# An antibody Fv against an excisionase-family DNA binding domain

The surface covered by the starting binder ran from a loop and an acidic patch along a helix to the C-terminus of the target, an excisionase-family DNA binding domain from Eggerthellaceae. All structures and binding outcomes described here were predicted by computation, and none was measured.

Target sequence: MLSTKEAATRLGVSEPRVRAMLNKHVLEGTKIGRTWAVSEQSVENRMHTRPSAGRPRKDSSTAPAAPSYDIEAARRLYRECRATLSGTFNSAFLDQAESKEEEDFYVAVSTFFLQKRQQELIEQGVF

Starting Fv: VH: QVQLVQSGAEVKKPGASVKVSCKAFGYSFTDFLMHWVRQAPGQGLEWVGWIFPALGITNYAQKFQGRVTMTRDTSISTAYMELSRLRSDDTAVYYCARLLLSPFPSGIWGQGTMVTVSS VL: DIQMTQSPSSVSASVGDRVTIACRASESVVLAFNWYQQRPGKAPQLLIYAFYRLQSGVPSRFSGSGSGTDFTLTINSLQPEDFATYYCQQASILRATFGGGTKLEIK

Co-folded model of the target and the binder:
């Protein structure tokens, strides 16, 4: 039986990570009071099993993961589009597009920001 | 298909007024400025002004202040330009145009309306 | 306001010739620069937008070049249908300014 510190050292992870793995039953162990006793065999088994990147194939038939709805990712895209495709437009972006769809995207997004700016100036009387 | 269709030719006497219409097809009429540009026979293009159809706000060239009125009816996607107190030197073809500020293909012109001012 | 000076005001040329038309702006043009072709009795038609990009359906004998304040329209191997008046135009967000035009006549 190993302490969480000893298990973390063998696995090359943090002690909080070892506790998370115990709580999810990825590692086996017994909680004695406030302390975990970690199965040495469980640690050994984990050291020899490397999860493949992004593909859980055994014991489950998994469809590809549904896209996550991450508002912060969407906000980053909006801010980056605004920073790059608003204001002074460089038509060189169109020359470097690798498809008609990519070109149309640059046109559409740039036009959106120009029209917003136009309406703002008109509403402010700056003309 | 995006297009602008203007009213027919007009013959007027000095001192009269003329109202030219411009109907928009195939795009969101309220989202774009509508410009009016005129061209006297044998001359270049002269900007008259614009209207922003969403708000009805206008901007006129100083030369036309006090004589030109631009309006629109958003329910029929139509812009209007009225020029009053006509003079012989107002004889010109009057164009409506969507001269989008975007660096993209947007120079859409009406077919033009000939206004002839003669005594 | 940006002033657009177009030269020459007219040019005579023959079918097959190469013609160059210049347009100079009083300030740097950064947002939109276009070339229009106008045939007698017709509305102007967009030839070139975004400084050098050909409008759909425009033959490849037309080309635009330039940046900042100096712009050029070139027509290689003139055809009979190319005899027309050509206008440069710049736009900012709320303003558009035209050059005075260049009339291209058959010699």

The prefixes H: and L: mark the binder's heavy and light chains, and residues without a prefix belong to the target. Numbering is sequential along each chain and follows no antibody scheme. In each trial, a script made swaps in the parent, the best design up to that point.

## The C-terminal helix and its flanks

Trial 1 combined H:p.Phe52Tyr, L:p.Val30Asn and L:p.Ile93Val. In the parent, H:Phe52 lay against Gln119 and Ile122, and L:Val30 against Thr88. L:Ile93 covered Arg117, Gln118 and Leu121, with a backbone hydrogen bond to Gln118. Predicted binding under these swaps was severely impaired. The variant could not be placed reliably on the target, so no contacts were available to explain the loss.

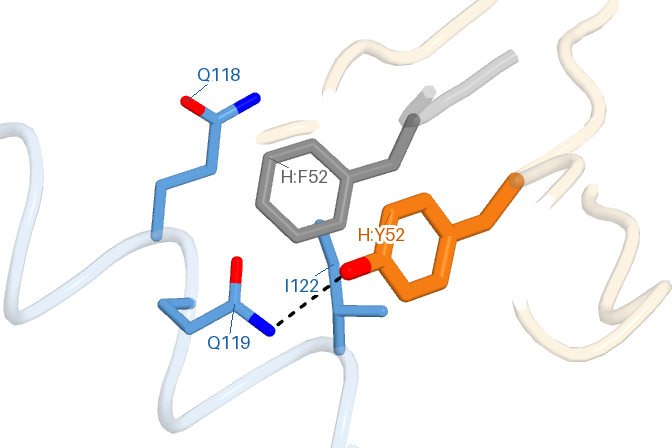
H:p.Phe52Tyr beside Gln118, Gln119 and Ile122, with the old side chain gray, the new one orange and target residues blue, as in all close-ups. Here and below, any dashes link polar atoms that lie close in one sampled model; a bond that most other predictions lack is treated as absent in the text.

Trial 2 made H:p.Leu100Thr, H:p.Leu101Asp and L:p.Arg95Asn. H:Leu101 had rested on Gln118, while H:Leu100 only grazed Gln115 and L:Arg95 grazed Phe127. The predicted effect on binding, judged against the parent, was a large reduction. No dependable pose emerged. Burying a carboxylate in place of leucine may have been costly, although that swap was not tested alone.

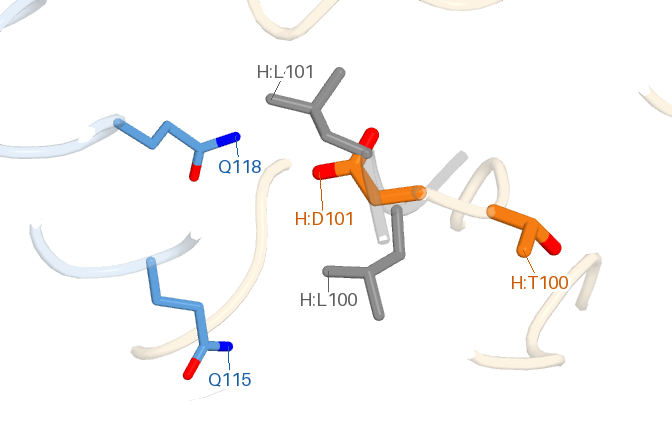
H:p.Leu101Asp and H:p.Leu100Thr near Gln115 and Gln118, with the variant laid onto the parent's pose.

Trial 3 made a single swap, H:p.Leu33Phe, where the leucine touched Gln118. With it, modelled binding weakened sharply, and the binder's position became uncertain. The rigid, larger ring probably did not fit the space beside the helix.

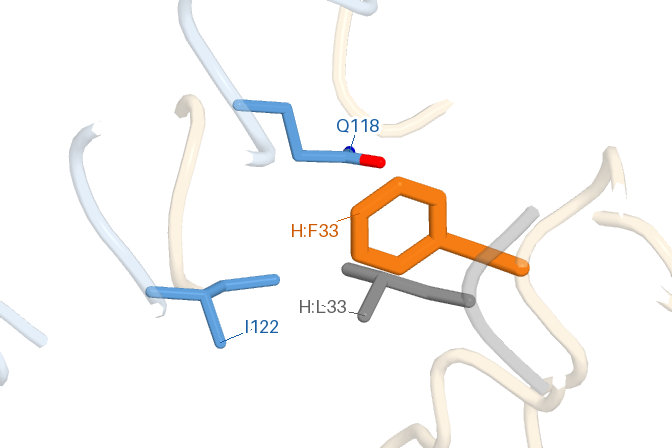
H:p.Leu33Phe near Gln118 and Ile122, superimposed on the parent's pose.

Trial 4 brought together H:p.Phe32His, H:p.Phe52Tyr and H:p.Ile57Val. H:Phe32 had contacted Gln115, H:Phe52 had met Gln119 and Ile122, and H:Ile57 had spanned Ile122 and Phe127. Predicted binding was roughly preserved, and the parent was kept. H:His32 formed a hydrogen bond to Gln115, while the tyrosine and valine retained their predecessors' partners. The swaps apparently exchanged contacts for others of similar worth.

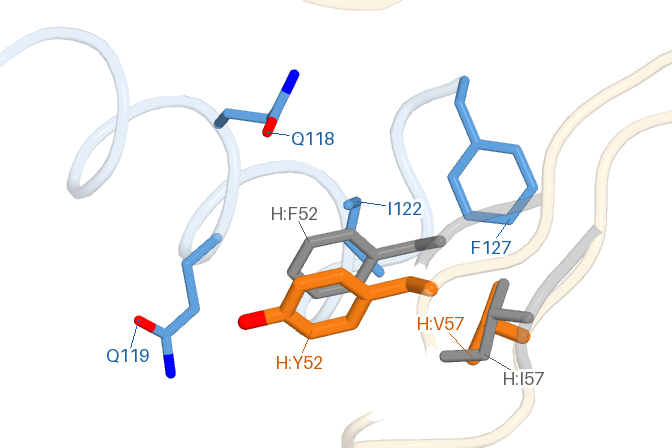
H:p.Phe52Tyr and H:p.Ile57Val with Gln118, Gln119, Ile122 and Phe127.

Trial 5 tested H:p.Phe52Leu, H:p.Leu100Val and L:p.Leu94Ile. H:Phe52 had sat on Gln119 and Ile122, H:Leu100 had brushed Gln115, and L:Leu94 had nestled among Gln118, Leu121, Ile122 and Phe127. The computed effect on binding was a reduction, and the complex had no trustworthy arrangement. All the replacements were hydrophobic, which suggested that shape mattered, whether through the lost ring or the new branching near the backbone.

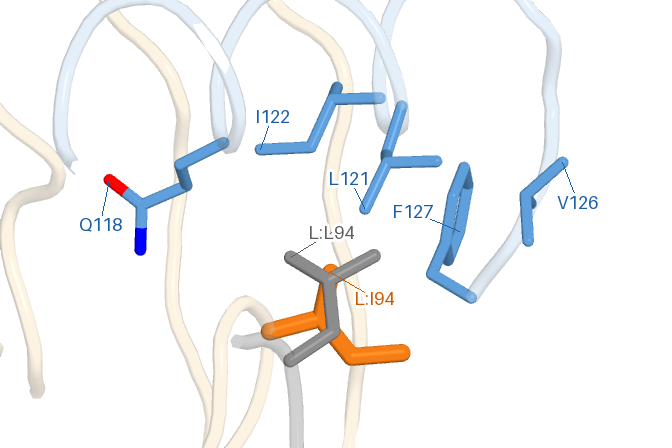
L:p.Leu94Ile among Gln118, Leu121, Ile122, Val126 and Phe127.

Trial 6 joined H:p.Phe104Leu to L:p.Val30Asn and L:p.Ile93Val. H:Phe104 had touched Val107, L:Val30 had touched Thr88, and L:Ile93 had covered Arg117, Gln118 and Leu121. With these swaps, predicted binding weakened greatly, leaving no reliable pose. The light-chain pair shared with trial 1 may have suited this parent poorly, but neither trial separated it from a heavy-chain swap.

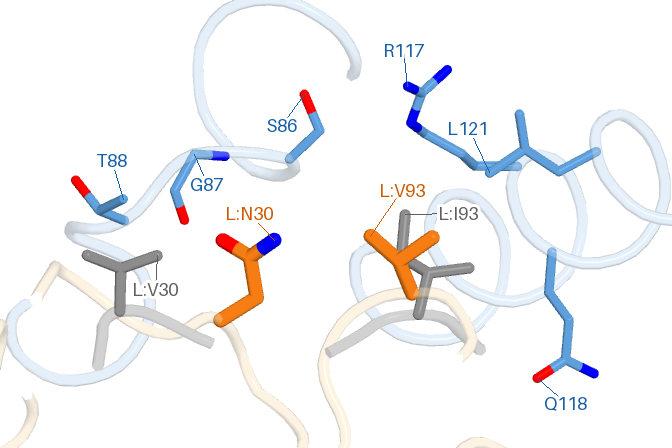
L:p.Ile93Val and L:p.Val30Asn with Arg117, Gln118, Leu121 and the stretch from Ser86 to Thr88.

## The acidic patch and neighbouring loop

Trial 7 comprised H:p.Phe52Tyr, H:p.Asn59Val and L:p.Tyr52Pro. H:Phe52 had contacted Gln119 and Ile122, H:Asn59 had leaned on Phe127, and L:Tyr52 had hydrogen-bonded to Ser91 and Asp95. Modelled binding under this set was badly impaired, and the binder could not be positioned with confidence. Proline cannot supply tyrosine's hydrogen bonds and might have distorted CDR-L2, though its share of the loss was unknown.

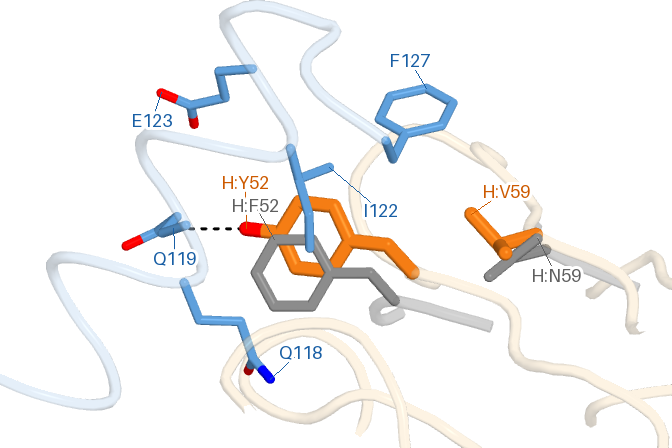
H:p.Phe52Tyr and H:p.Asn59Val near Gln119, Ile122, Glu123 and Phe127.

Trial 8 made L:p.Val30Asn, L:p.Leu31Ile and L:p.Tyr52Arg. L:Val30 had touched Thr88, L:Leu31 had touched Leu114, and L:Tyr52 had bonded to Ser91 and Asp95. The predicted effect on binding was an improvement, and this variant became the parent.

The pose shifted. L:Arg52 formed salt bridges with Asp95 and Glu103, lay against Leu94 and hydrogen-bonded to its backbone. L:Ile31 settled among Phe89, Val107 and Ser110, and L:Asn30 met Leu114. Nearby, L:Ser28 reached Thr88 and L:Val29 made a backbone-to-backbone hydrogen bond with Phe89. H:Phe104 gained Thr111, but H:Phe32 left Gln115, H:Phe52 left Gln119 and H:Ile57 left Ile122. A positive charge facing the acidic patch plausibly helped, although the gain belonged to the swaps as a group.

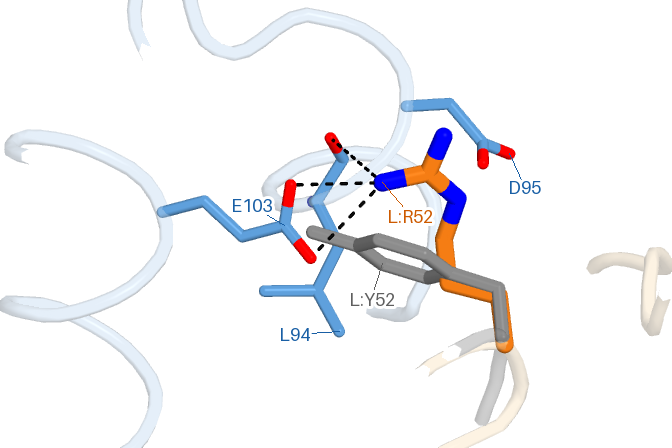
L:p.Tyr52Arg with Leu94, Asp95 and Glu103, the old binder laid onto the new pose.

Trial 9 applied H:p.Ser102Tyr, L:p.Ser28Tyr and L:p.Arg52Tyr. H:Ser102 had skimmed Gln115, L:Ser28 had met Thr88, and L:Arg52 had engaged Leu94, Asp95 and Glu103. With these swaps, computed binding weakened markedly. H:Tyr102 added contacts with Ala108, Thr111 and Gln115, L:Tyr28 kept Thr88, and L:Tyr52 hydrogen-bonded to Ser91. However, the salt bridges of L:Arg52 disappeared, as did the one between L:Arg53 and Glu103. Lost charge pairing probably outweighed the added packing.

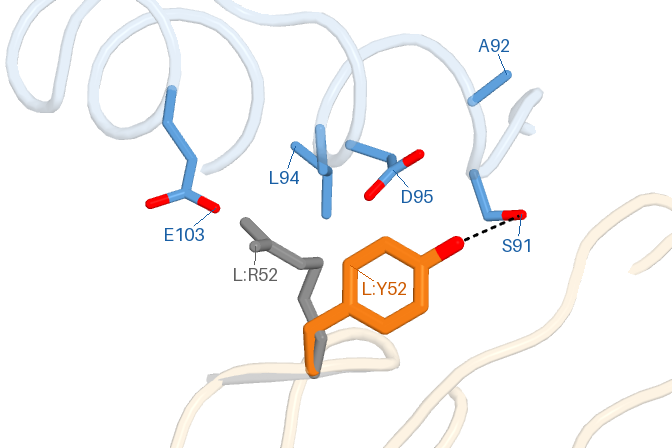
L:p.Arg52Tyr beside Ser91, Leu94, Asp95 and Glu103.

Trial 10 combined H:p.Asn59Ile, H:p.Ser102His and L:p.Ile31Leu. H:Asn59 had rested on Phe127, H:Ser102 had skimmed Gln115, and L:Ile31 had contacted Phe89, Val107 and Ser110. Predicted binding was strongly impaired. H:Ile59 kept Phe127, H:His102 made a backbone hydrogen bond to Gln115, and L:Leu31 added Thr111 to the existing partners. Meanwhile, H:Phe104 and L:Ala50 lost Val107. Packing there may have been disturbed, but the contacts did not readily explain so large a drop.

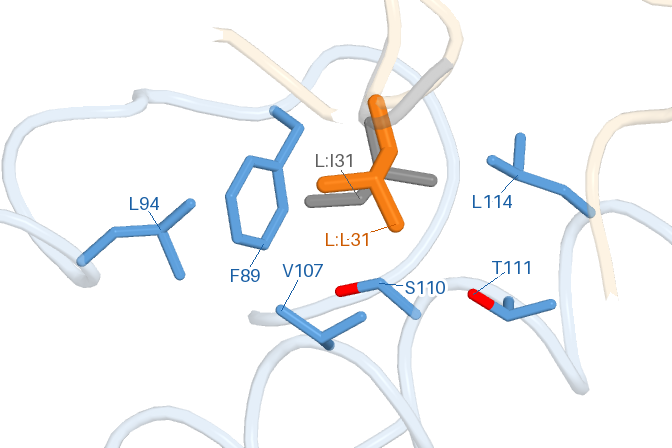
L:p.Ile31Leu among Phe89, Val107, Ser110, Thr111 and Leu114.

## The helix end beneath CDR-L3

Trial 11 tested H:p.Gly107Pro, L:p.Ile93Val and L:p.Leu94Ser. H:Gly107 had made no lasting target contact. L:Ile93 had covered Leu114, Arg117, Gln118 and Leu121, and L:Leu94 had touched Leu121 and Phe127. Judged against the parent, the modelled effect on binding was an improvement, and all three swaps were carried forward.

L:Val93 gave up Leu114 but kept the other partners and the backbone hydrogen bond to Gln118. L:Ser94 retained only Phe127, and H:Pro107 stayed off the target. H:Ile57 lost Phe127, and H:Phe104 lost Val107 and Thr111. These thinner contacts did not account for the gain; one possibility was that proline stiffened CDR-H3. Both L:Asn30 and L:Val93 had now been accepted despite trials 1 and 6, suggesting that their value depended on the surrounding residues and pose.

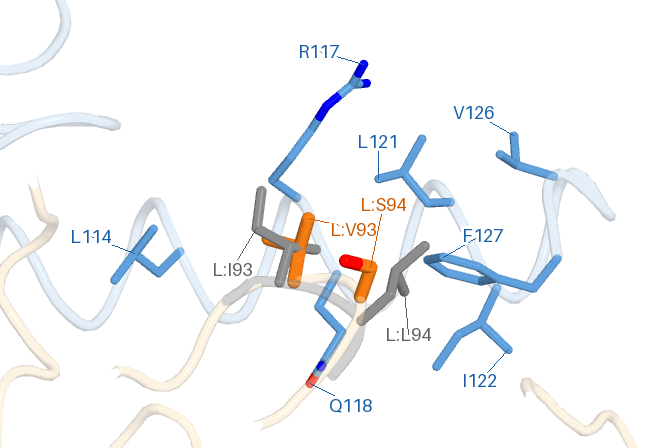
L:p.Ile93Val and L:p.Leu94Ser with Leu114, Arg117, Gln118, Leu121 and Phe127.

## The surface around Phe89 and Ser91

Trial 12 made H:p.Thr58Tyr, H:p.Leu101Glu and L:p.Phe51His. H:Thr58 had grazed Phe127, H:Leu101 had lain across Leu114, Gln115 and Gln118, and L:Phe51 had covered Phe89 and Ser91. With these swaps, predicted binding weakened. H:Tyr58 remained peripheral, and L:His51 kept Phe89 and hydrogen-bonded to Ser91. H:Glu101 only brushed Gln115, which gained a hydrogen bond from H:Ser102, while L:Arg52 lost its bridge to Glu103. As in trial 2, replacing H:Leu101 with an acid was a plausible but unproven cause.

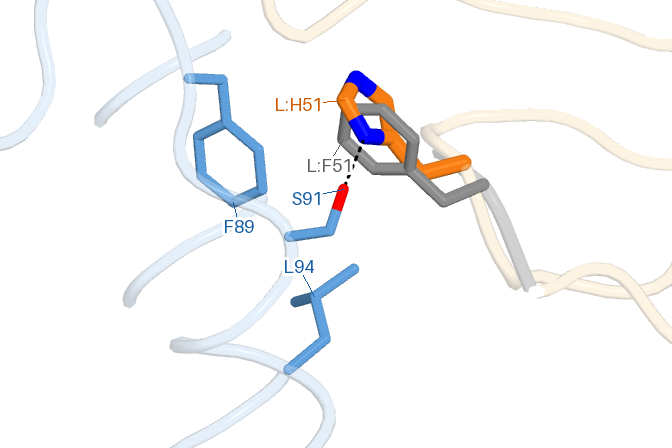
L:p.Phe51His beside Phe89, Ser91 and Leu94.

Trial 13 comprised H:p.Leu33Asp, H:p.Leu55Gln and L:p.Phe51Leu. Both leucines had made glancing contact with Ile122, H:Leu33 also with Gln118, while L:Phe51 had covered Phe89 and Ser91. Computed binding was heavily impaired. H:Asp33 and H:Gln55 stayed marginal, L:Leu51 touched Phe89, Ser91 and Leu94, H:Ile57 regained Phe127, and L:Ser67 made a backbone hydrogen bond to Ser91. The contacts offered no clear explanation, though a partly buried aspartate could have been costly.

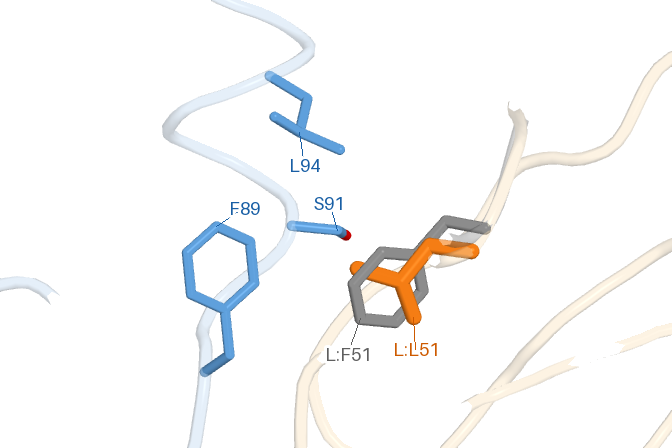
L:p.Phe51Leu with Phe89, Ser91 and Leu94, the old binder laid onto the new pose.

Trial 14 made L:p.Phe51Val alone, replacing the ring that lay on Phe89 and Ser91. The predicted effect on binding was a reduction. Valine made no persistent target contact. Although H:Pro103 gained Thr111, L:Ser28 lost Thr88 and L:Val29 lost its backbone bond with Phe89. The phenylalanine's reach therefore seemed to help hold the target loop against CDR-L1.

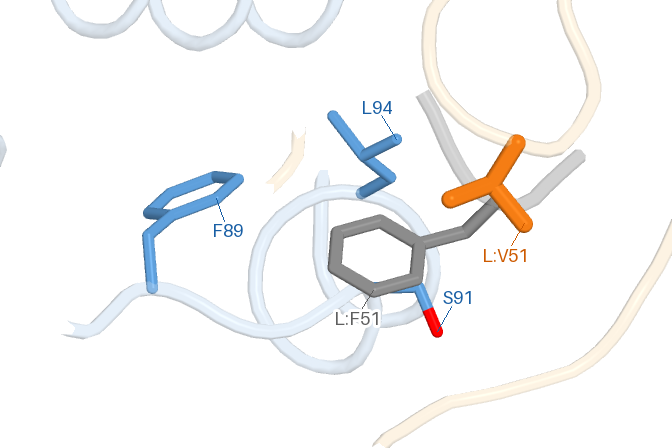
L:p.Phe51Val near Phe89, Ser91 and Leu94.

Trial 15 combined L:p.Asn30Arg, L:p.Phe51Trp and L:p.Ser92Ala. L:Asn30 had met Leu114, L:Phe51 had covered Phe89 and Ser91, and L:Ser92 had scarcely reached Gln118. With these swaps, modelled binding weakened drastically, and no credible pose was found. Arginine and tryptophan may have crowded the target loop, but their separate effects were unresolved.

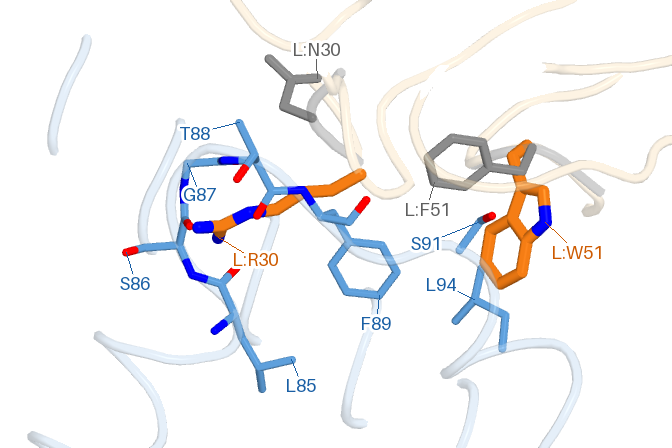
L:p.Asn30Arg and L:p.Phe51Trp near Thr88, Phe89, Ser91 and Leu94, superimposed on the parent's pose.

## The heavy-chain side of the helix

Trial 16 tested H:p.Phe52Tyr alone, where the phenylalanine rested on Ile122. Predicted binding was essentially preserved, and the parent was kept. Tyrosine made the same contact, suggesting, in line with trial 4, that the ring did the work and the hydroxyl mattered little.

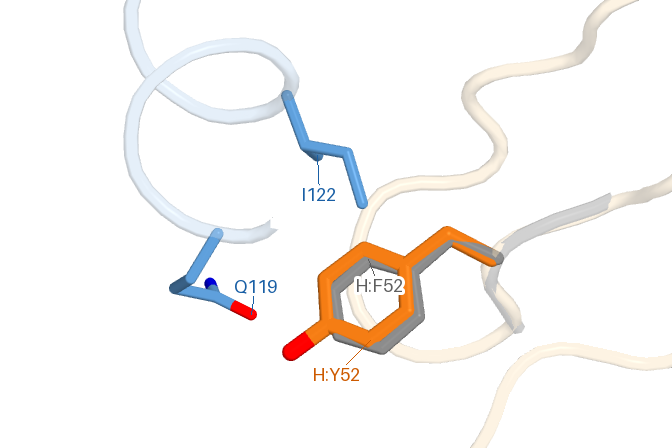
H:p.Phe52Tyr beside Gln119 and Ile122.

Trial 17 tested H:p.Leu100Ser alone, where the leucine had no sustained contact with the target. The computed effect on binding was an improvement, and the swap was kept. Serine did not engage the target either, so direct contacts could not explain the result. A small polar residue may have favored a useful conformation of CDR-H3.

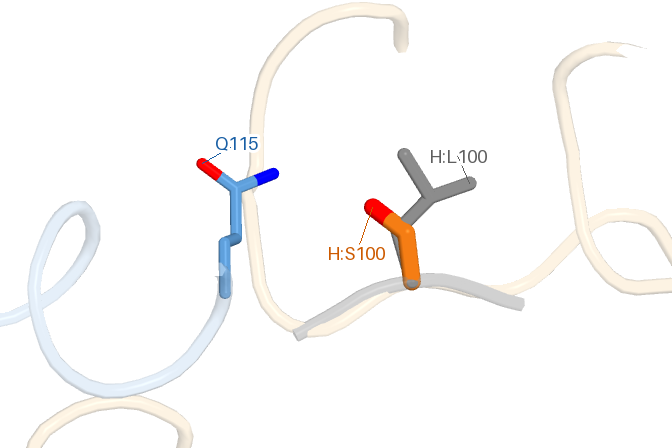
H:p.Leu100Ser shown with Gln115.

## The whole interface

The best design came from trial 17 and was predicted to bind far better than the start, with a confidently modelled interface. It carried H:p.Leu100Ser, H:p.Gly107Pro, L:p.Val30Asn, L:p.Leu31Ile, L:p.Tyr52Arg, L:p.Ile93Val and L:p.Leu94Ser.

Final Fv: VH: QVQLVQSGAEVKKPGASVKVSCKAFGYSFTDFLMHWVRQAPGQGLEWVGWIFPALGITNYAQKFQGRVTMTRDTSISTAYMELSRLRSDDTAVYYCARLSLSPFPSPIWGQGTMVTVSS VL: DIQMTQSPSSVSASVGDRVTIACRASESVNIAFNWYQQRPGKAPQLLIYAFRRLQSGVPSRFSGSGSGTDFTLTINSLQPEDFATYYCQQASVSRATFGGGTKLEIK

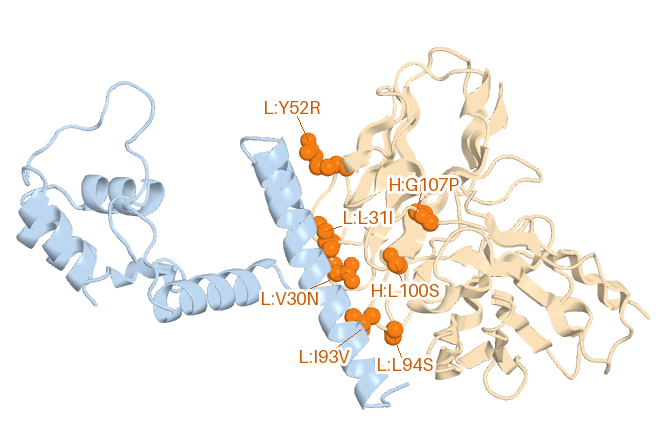
The final complex, with the target pale blue, the binder pale orange and side chains that differ from the start as orange spheres.

The predictions favored positive charge at the acidic patch, where L:Arg52 paired with Asp95 and Glu103, and L:Arg53 with Glu103 and Asp104 despite nearby Lys100. Next to it they favored fitted hydrophobic side chains: L:Ile31 between Phe89 and Val107, and L:Phe51 over Phe89 and Ser91. Backbone hydrogen bonds from L:Val29 to Phe89 and L:Gly66 to Ser91 completed that side.

Along the helix, the favored design used aliphatic H:Leu101 and L:Val93 around Gln118, with L:Asn30 on Leu114. Aromatic H:Trp50 and H:Phe52 covered Ile122, and tyrosine served about equally well at the latter position. H:Trp50, H:Asn59 and L:Ser94 met Phe127. Away from the contacts, the predictions preferred small, polar H:Ser100 to leucine.

The clearest changes to avoid, each tested alone, were enlarging H:Leu33 to phenylalanine and shrinking L:Phe51 to valine. Combined swaps argued more tentatively against an acid in place of H:Leu101, removal of the charge on L:Arg52, and extra bulk beside the target loop.